The nanobody covers a surface made mostly of loops, bordered by strands, on a DUF4625 domain-containing protein from a Flavobacteriales bacterium. Every structure and outcome described here comes from computation, with no laboratory measurement behind it.

Target sequence, possibly one domain of the protein: MKSLKYILVALLLLAFSCKKEEVDPEFRITLKNTTPTNLQEFQENVMVTIEYQHPEGFMGFSDPDYLSLEIHDSRLTNPDFYHLQPLSPPSQTISIQGKINIEIDSPFRFGNGNSETLTYSLRIQDNKSKWSNTVTTPIITVNK

Starting nanobody: EVQLVESGGGLVQAGGSLRLSCVASGITVRRSRLAWYRQPPGNERDWVATIYRSKIAYADSVKGRFTVSRDNAKNTLYLQMNSLEPEDTATYYCWDNENEIWGQGTLVTVSS

The two are predicted to dock like this:
């Protein structure tokens, strides 16, 4: 068995002993809303709202080949990457914050049961190729 | 009438490869939600992979070794199985989600 899973467990135990105050990285996102969290497959998309904060940053690029949004469906081994439309910042020296509404195409069941559960984990990339922290949605139920 | 016919199973040595085919009639594989399942001897059917439109999802046990593809002109779904292991021994089934139709299955045996 890989030792990686024991490292994860040890990190969780260390979290109980660490002080909770952390100096946030300069590029942060927080999860604001996920809707719906119970849906019929193919019928509606999932809207995820995040807030972002970047002290010097422009986020996104006009070039659609630049994939600044990572979304990881918990049922899959690998994440997917998407283009993030820029929120045109006034300059590179101005702190920015705001909200992004991310519309994820309606999930569907991979198996043949009546329902499945999943989460989406998201992070975004700035114009200097730095990633934000990761946020994770509540559990989403996808029904037949 | 929807019909799914699997083929390509057989005996292969560990580390080998096989390609399974699922020929469909009564549906269009390009638009259909289709899946591969397998049933190891004495066990329940396990999900292997699903394809729908541009999305393909794999069970963790086969990720990186198995690849799903389709040939729309032949109305056929494929499962390319590489780096086969004895635990991949099973009857493999094609499944159509919308009509809830199974194929007859094709047996894959992987020897040590």
């Amino acid at each position: 068995m890989k030792s990686l899973k024991y490292i994860l467990v040890a990190l969780l135990l260390l979290a109980f002993s660490c002080k909770k105050e952390e100096v946030d990285p300069e590029f942060r996102i927080t999860l604001k809303n996920t809707t719906p969290t119970n849906l019929q497959e193919f019928q509606e998309n999932v809207m995820v709202t995040i807030e972002y904060q970047h002290p010097e940053g422009f986020m996104g690029f006009s070039d659609p080949d630049y994939l600044s949004l990572e979304i990881h469906d918990s049922r899959l081994t690998n994440p997917d990457f998407y283009h993030l439309q820029p929120l045109s910042p006034p300059s590179q020296t101005i702190s920015i914050q705001g909200k992004i509404n991310i519309e994820i195409d309606s999930p569907f069941r991979f198996g043949n049961g009546n329902s499945e559960t999943l989460t989406y984990s998201l992070r975004i990339q700035d114009n200097k190729s730095k990633w934000s922290n990761t946020v994770t949605t509540p559990i989403i139920t996808v029904n037949k | 009438e929807v019909q799914l016919v699997e083929s390509g199973g057989g005996l292969v040595q560990a580390g080998g490869s096989l390609r399974l085919s699922c020929v469909a009639s009564g549906i269009t594989v390009r638009r259909s939600r289709l899946a591969w399942y397998r049933q190891p001897p004495g066990n329940e059917r396990d999900w292997v992979a699903t394809i729908y439109r541009s999305k393909i999802a794999y069970a963790d046990s086969v990720k990186g070794r198995f690849t799903v593809s389709r040939d729309n002109a032949k109305n056929t779904l494929y499962l390319q199985m590489n780096s086969l292991e004895p635990e991949d021994t099973a009857t493999y089934y094609c499944w159509d989600n919308e009509n809830e139709i199974w194929g007859q299955g094709t047996l894959v045996t992987v020897s040590s």

Residues are numbered sequentially along each chain, not by an antibody scheme. The surface combines the target's aromatic F42, F108 and F110 with its charged E41 and R109 and polar N112. From the nanobody, R33 in CDR1 forms a salt bridge with E41, while framework W47 and CDR2 T50 rest against F110 and hydrogen-bond to its backbone. Swaps always refer to the nanobody, and each step is built on and compared with the best design so far.

The first step, N97T in CDR3, is predicted to impair binding. N97 only grazes the target's E41, R109 and G111, and with threonine the complex cannot be modelled reliably. So light a contact does little to explain the loss, and N97 stays.

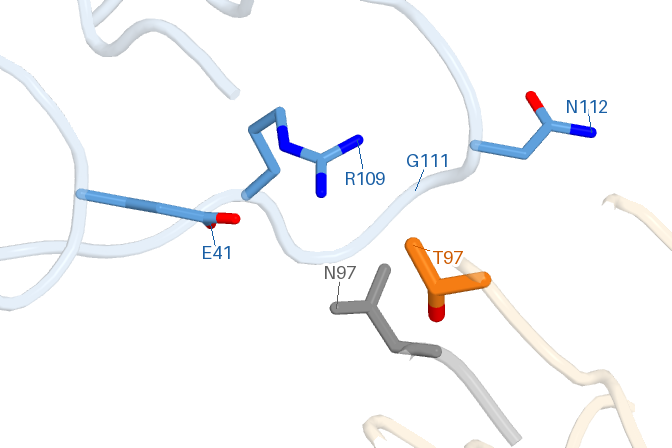
N97T near the target's E41, R109, G111 and N112, with the old side chain in gray, the new one in orange and target residues in blue. Dashes in these pictures mark polar contacts in a single prediction; only those that persist from model to model count as bonds in the text.

R33W/K55Y is computed to be unfavorable. Besides pairing with the target's E41, R33 lies against F42 and F108 and hydrogen-bonds to the backbone of R109, despite their like charges. K55 in CDR2 merely brushes the target's D80, Y82 and F108. Tryptophan cannot form the salt bridge, but the variant's placement is uncertain and either swap could be responsible.

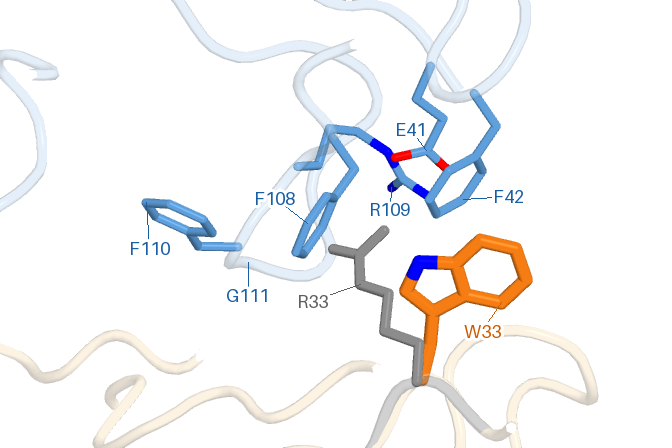
R33W, laid onto the earlier pose, with the target's E41, F42, F108 and R109.

With T50K, the modelled interface deteriorates. The small threonine both touches the target's F110 and bonds to its backbone, whereas the lysine variant finds no dependable pose. A long, charged side chain probably fits poorly so close to that ring.

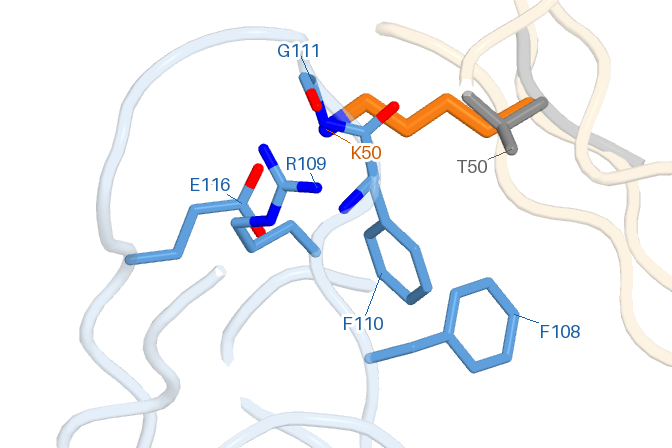
T50K, laid onto the earlier pose, beside the target's F108, R109, F110 and G111.

Y52F/N97F is predicted to improve binding greatly. In CDR2, F52 keeps the tyrosine's contacts with the target's F42 and F108, so the hydroxyl appears dispensable. Where N97 made only glancing contact, F97 lies against the target's F110, G111 and N112, and the nanobody's K55 now reaches F110 too. Glycine leaves the backbone exposed, which may give a flat ring a good surface to cover. Both swaps are carried forward, though this step cannot divide the credit.

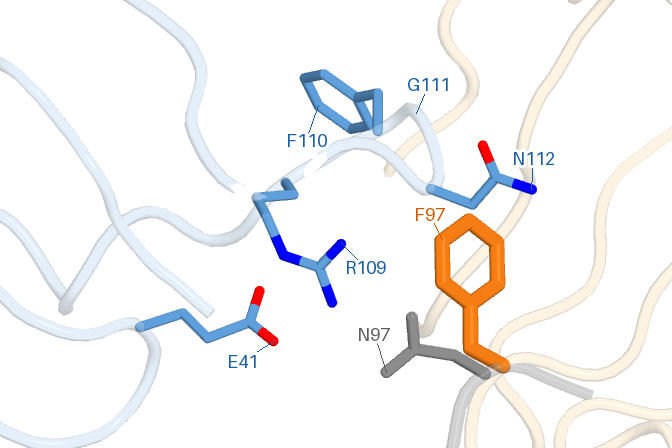
N97F with the target's R109, F110, G111 and N112.

R33N/T50V is expected to reduce affinity sharply. Asparagine lacks the reach and charge with which R33 engages the target's E41, and valine has the shape of T50 without the hydroxyl suited to the F110 backbone. Either loss might matter, and no trustworthy pose emerges to distinguish them.

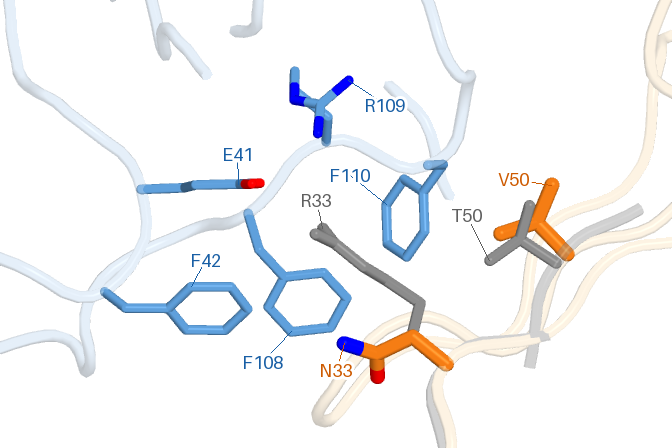
R33N/T50V, laid onto the earlier pose, with the target's E41, F42, F108 and F110.

R31D, in CDR1, is predicted to be beneficial. Neither arginine nor aspartate makes lasting contact with the target, so the contacts do not explain the gain. The charge reversal could act at a distance or through the shape of the loop. D31 joins the best design so far.

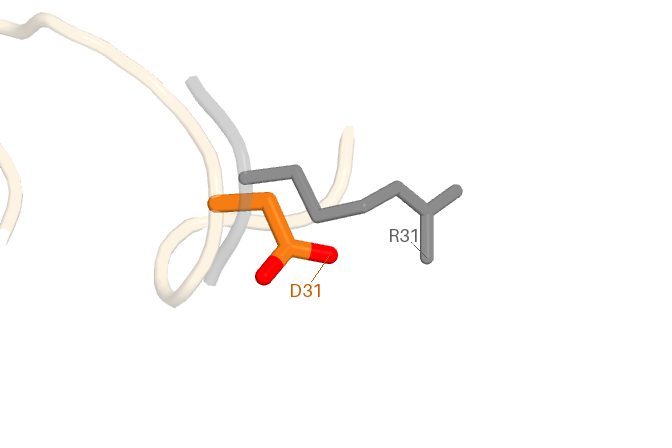
R31D, with no target residue close enough to be drawn.

For R33F/I56M, the computed effect is strongly unfavorable. Phenylalanine might seem a match for the target's F42 and F108, but it gives up the salt bridge and hydrogen bond of R33. I56 in CDR2 only skims the target's L76, making position 33 the likelier cause, although the variant cannot be placed with certainty.

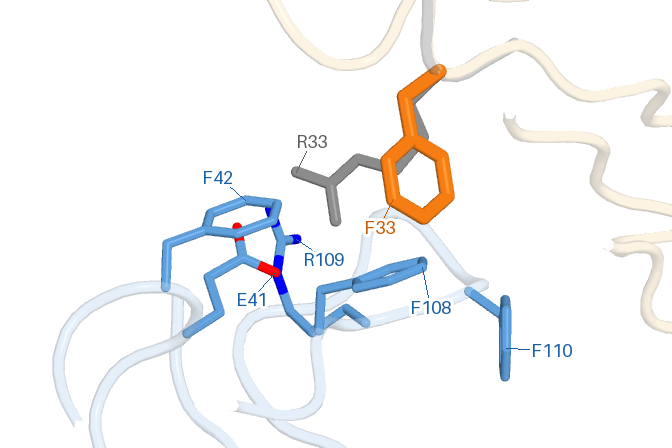
R33F, laid onto the earlier pose, among the target's E41, F42, F108 and R109.

The reversion F97N is predicted to be highly deleterious. The ring's close fit over the target's F110, G111 and N112 gives way to faint contact with R109, G111 and N112. Because nothing else changes, this step isolates the value of F97 and suggests that it supplied much of the gain from Y52F/N97F.

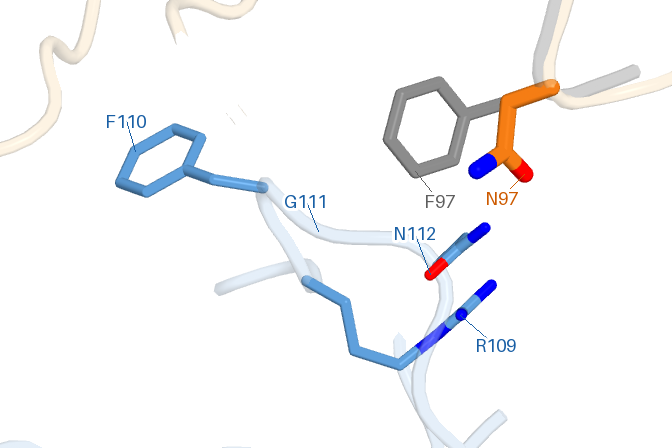
F97N beside the target's R109, F110, G111 and N112.

The modelled interface deteriorates markedly with R33Y/F97Y, and the pose becomes unreliable. Tyrosine at 33 has no charge to offer the target's E41, while at 97 it adds a hydroxyl to a ring that sat against F110, G111 and N112. Whether that hydroxyl would be tolerated alone remains unknown.

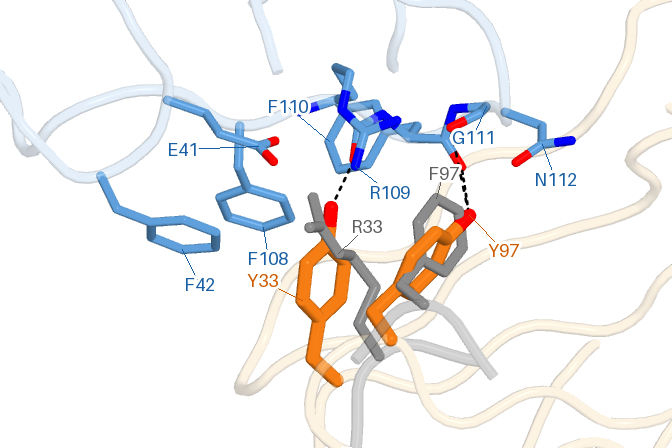
R33Y/F97Y with the target's E41, F42, F108, F110, G111 and N112.

R33K/F97S is predicted to impair binding severely. Lysine preserves the salt bridge with the target's E41, the contact with F108 and the bond to the R109 backbone, but loses F42. Serine gives up the surface that F97 covered and just grazes R109, and the nanobody's K55 comes away from F110. Given the F97N result, losing the ring could account for much of the damage.

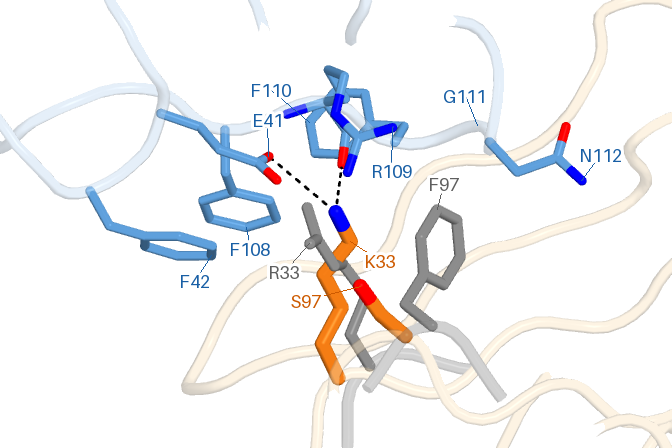
R33K/F97S with the target's E41, F42, F108, R109 and F110.

A large drop in affinity is expected from A57G/F97Q. Glycine removes the CDR2 methyl group that touches the target's F110, and glutamine replaces the ring over F110, G111 and N112 with a flexible polar chain. Both plausibly leave F110 less covered, but the variant's pose is too uncertain to confirm this.

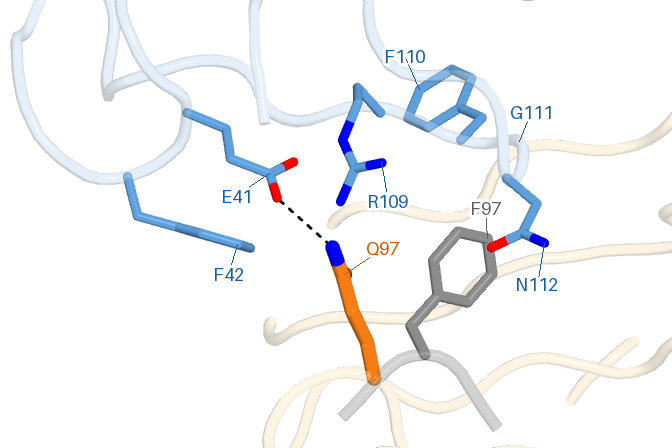
F97Q near the target's R109, F110, G111 and N112.

T50S/F52M is computed to be very unfavorable. Serine retains a hydroxyl but drops the methyl group of T50, which lies against the target's F110. Methionine remains hydrophobic but lacks the ring that meets F42 and F108. Shape may therefore matter as well as chemical class, though no reliable pose is obtained and neither swap is isolated.

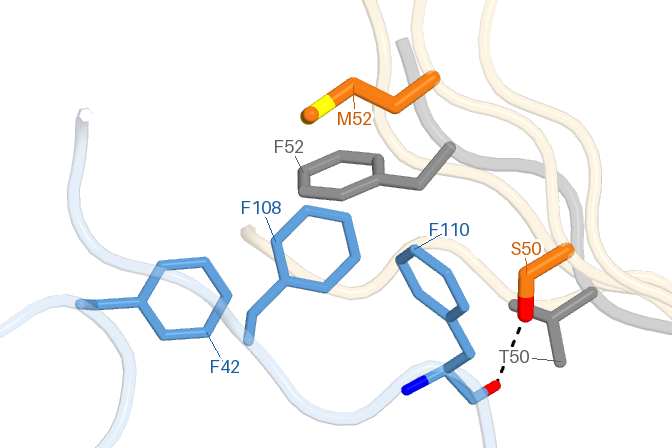
T50S/F52M with the target's F42, F108 and F110.

R33F/F97Y is predicted to weaken binding substantially. As with R33Y/F97Y, the target's E41 loses its charged partner, the ring facing G111 gains a hydroxyl, and the nanobody has no well-defined placement. An aromatic residue at 33 has fared poorly with each accompanying swap, which points toward the loss of arginine.

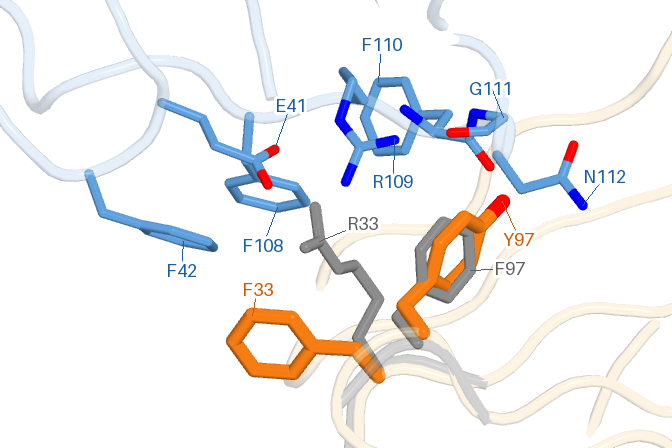
R33F/F97Y, laid onto the earlier pose, with the target's E41, F42, F108, F110 and G111.

With W95S/E98D, both in CDR3, the modelled interface improves. W95 rested on the target's N112, whereas serine makes no persistent contact. E98 had no steady partner, and D98 sits near the like-charged E41 of the target. The nanobody also loses the contact of R33 with F108 and the salt bridge from E100 to the target's K144. These changes do not explain the gain, which might instead reflect how CDR3 settles. The pair is carried forward.

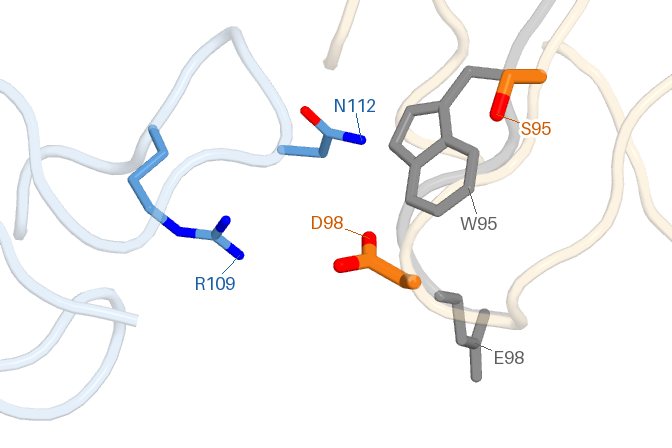
W95S/E98D with the target's R109 and N112.

R33Q/F97T is expected to reduce affinity considerably. Glutamine can donate hydrogen bonds but cannot replace the salt bridge to the target's E41, and threonine is much smaller than the ring that covered F110, G111 and N112. With both positions altered, no dependable pose is found.

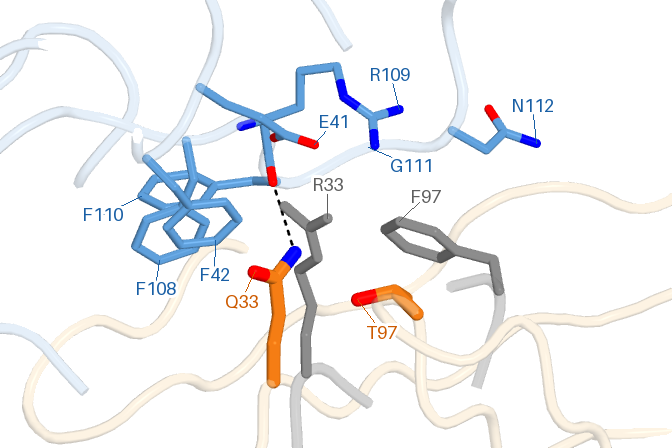
R33Q/F97T with the target's E41, F42, R109, F110, G111 and N112.

A57M is predicted to be deleterious. Methionine keeps the alanine's contact with the target's F110 and extends to R75, but the nanobody's K55 loses its contact with F108. The extra bulk may disturb neighboring packing by more than the new contact repays, and A57 stays.

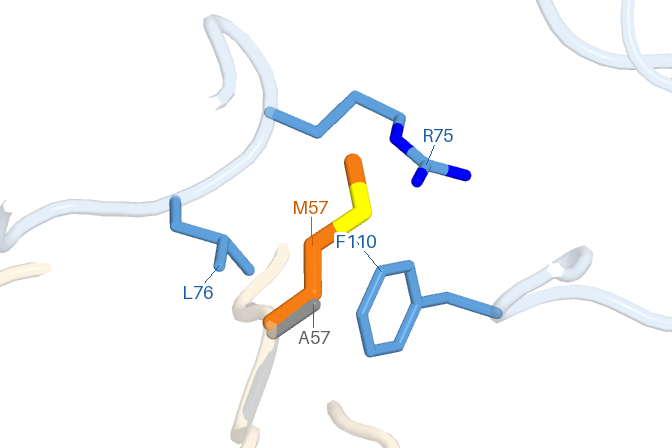
A57M with the target's R75, L76 and F110.

The best design overall carries R31D/Y52F/W95S/N97F/E98D. It is predicted to bind far better than the starting nanobody, and its interface is modelled with confidence.

Final nanobody: EVQLVESGGGLVQAGGSLRLSCVASGITVRDSRLAWYRQPPGNERDWVATIFRSKIAYADSVKGRFTVSRDNAKNTLYLQMNSLEPEDTATYYCSDFDNEIWGQGTLVTVSS

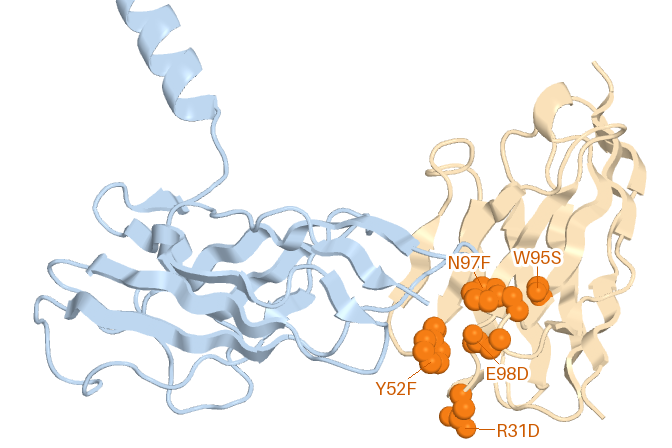
The whole final complex, with the target in pale blue, the nanobody in pale orange and side chains that differ from the start as orange spheres.

For this target, the predictions favor a binder that closely surrounds the loop from F108 to N112. The clearest preference is for phenylalanine at binder position 97, covering F110, G111 and N112. The binder's W47 and T50 supply packing and backbone hydrogen bonds at F110, A57 adds a small nonpolar contact there, and framework Y37 hydrogen-bonds to N112. A ring at binder position 52 suits the target's F42 and F108, while K55 lies along L76, F108 and F110 and pairs with D80. Arginine is favored at position 33, facing the target's E41, although it was never replaced alone. D31 and the S95/D98 pair are also favored, for reasons the contacts leave open. The predictions argue against small polar residues at 97, uncharged residues at 33, and long side chains at 50 or 57.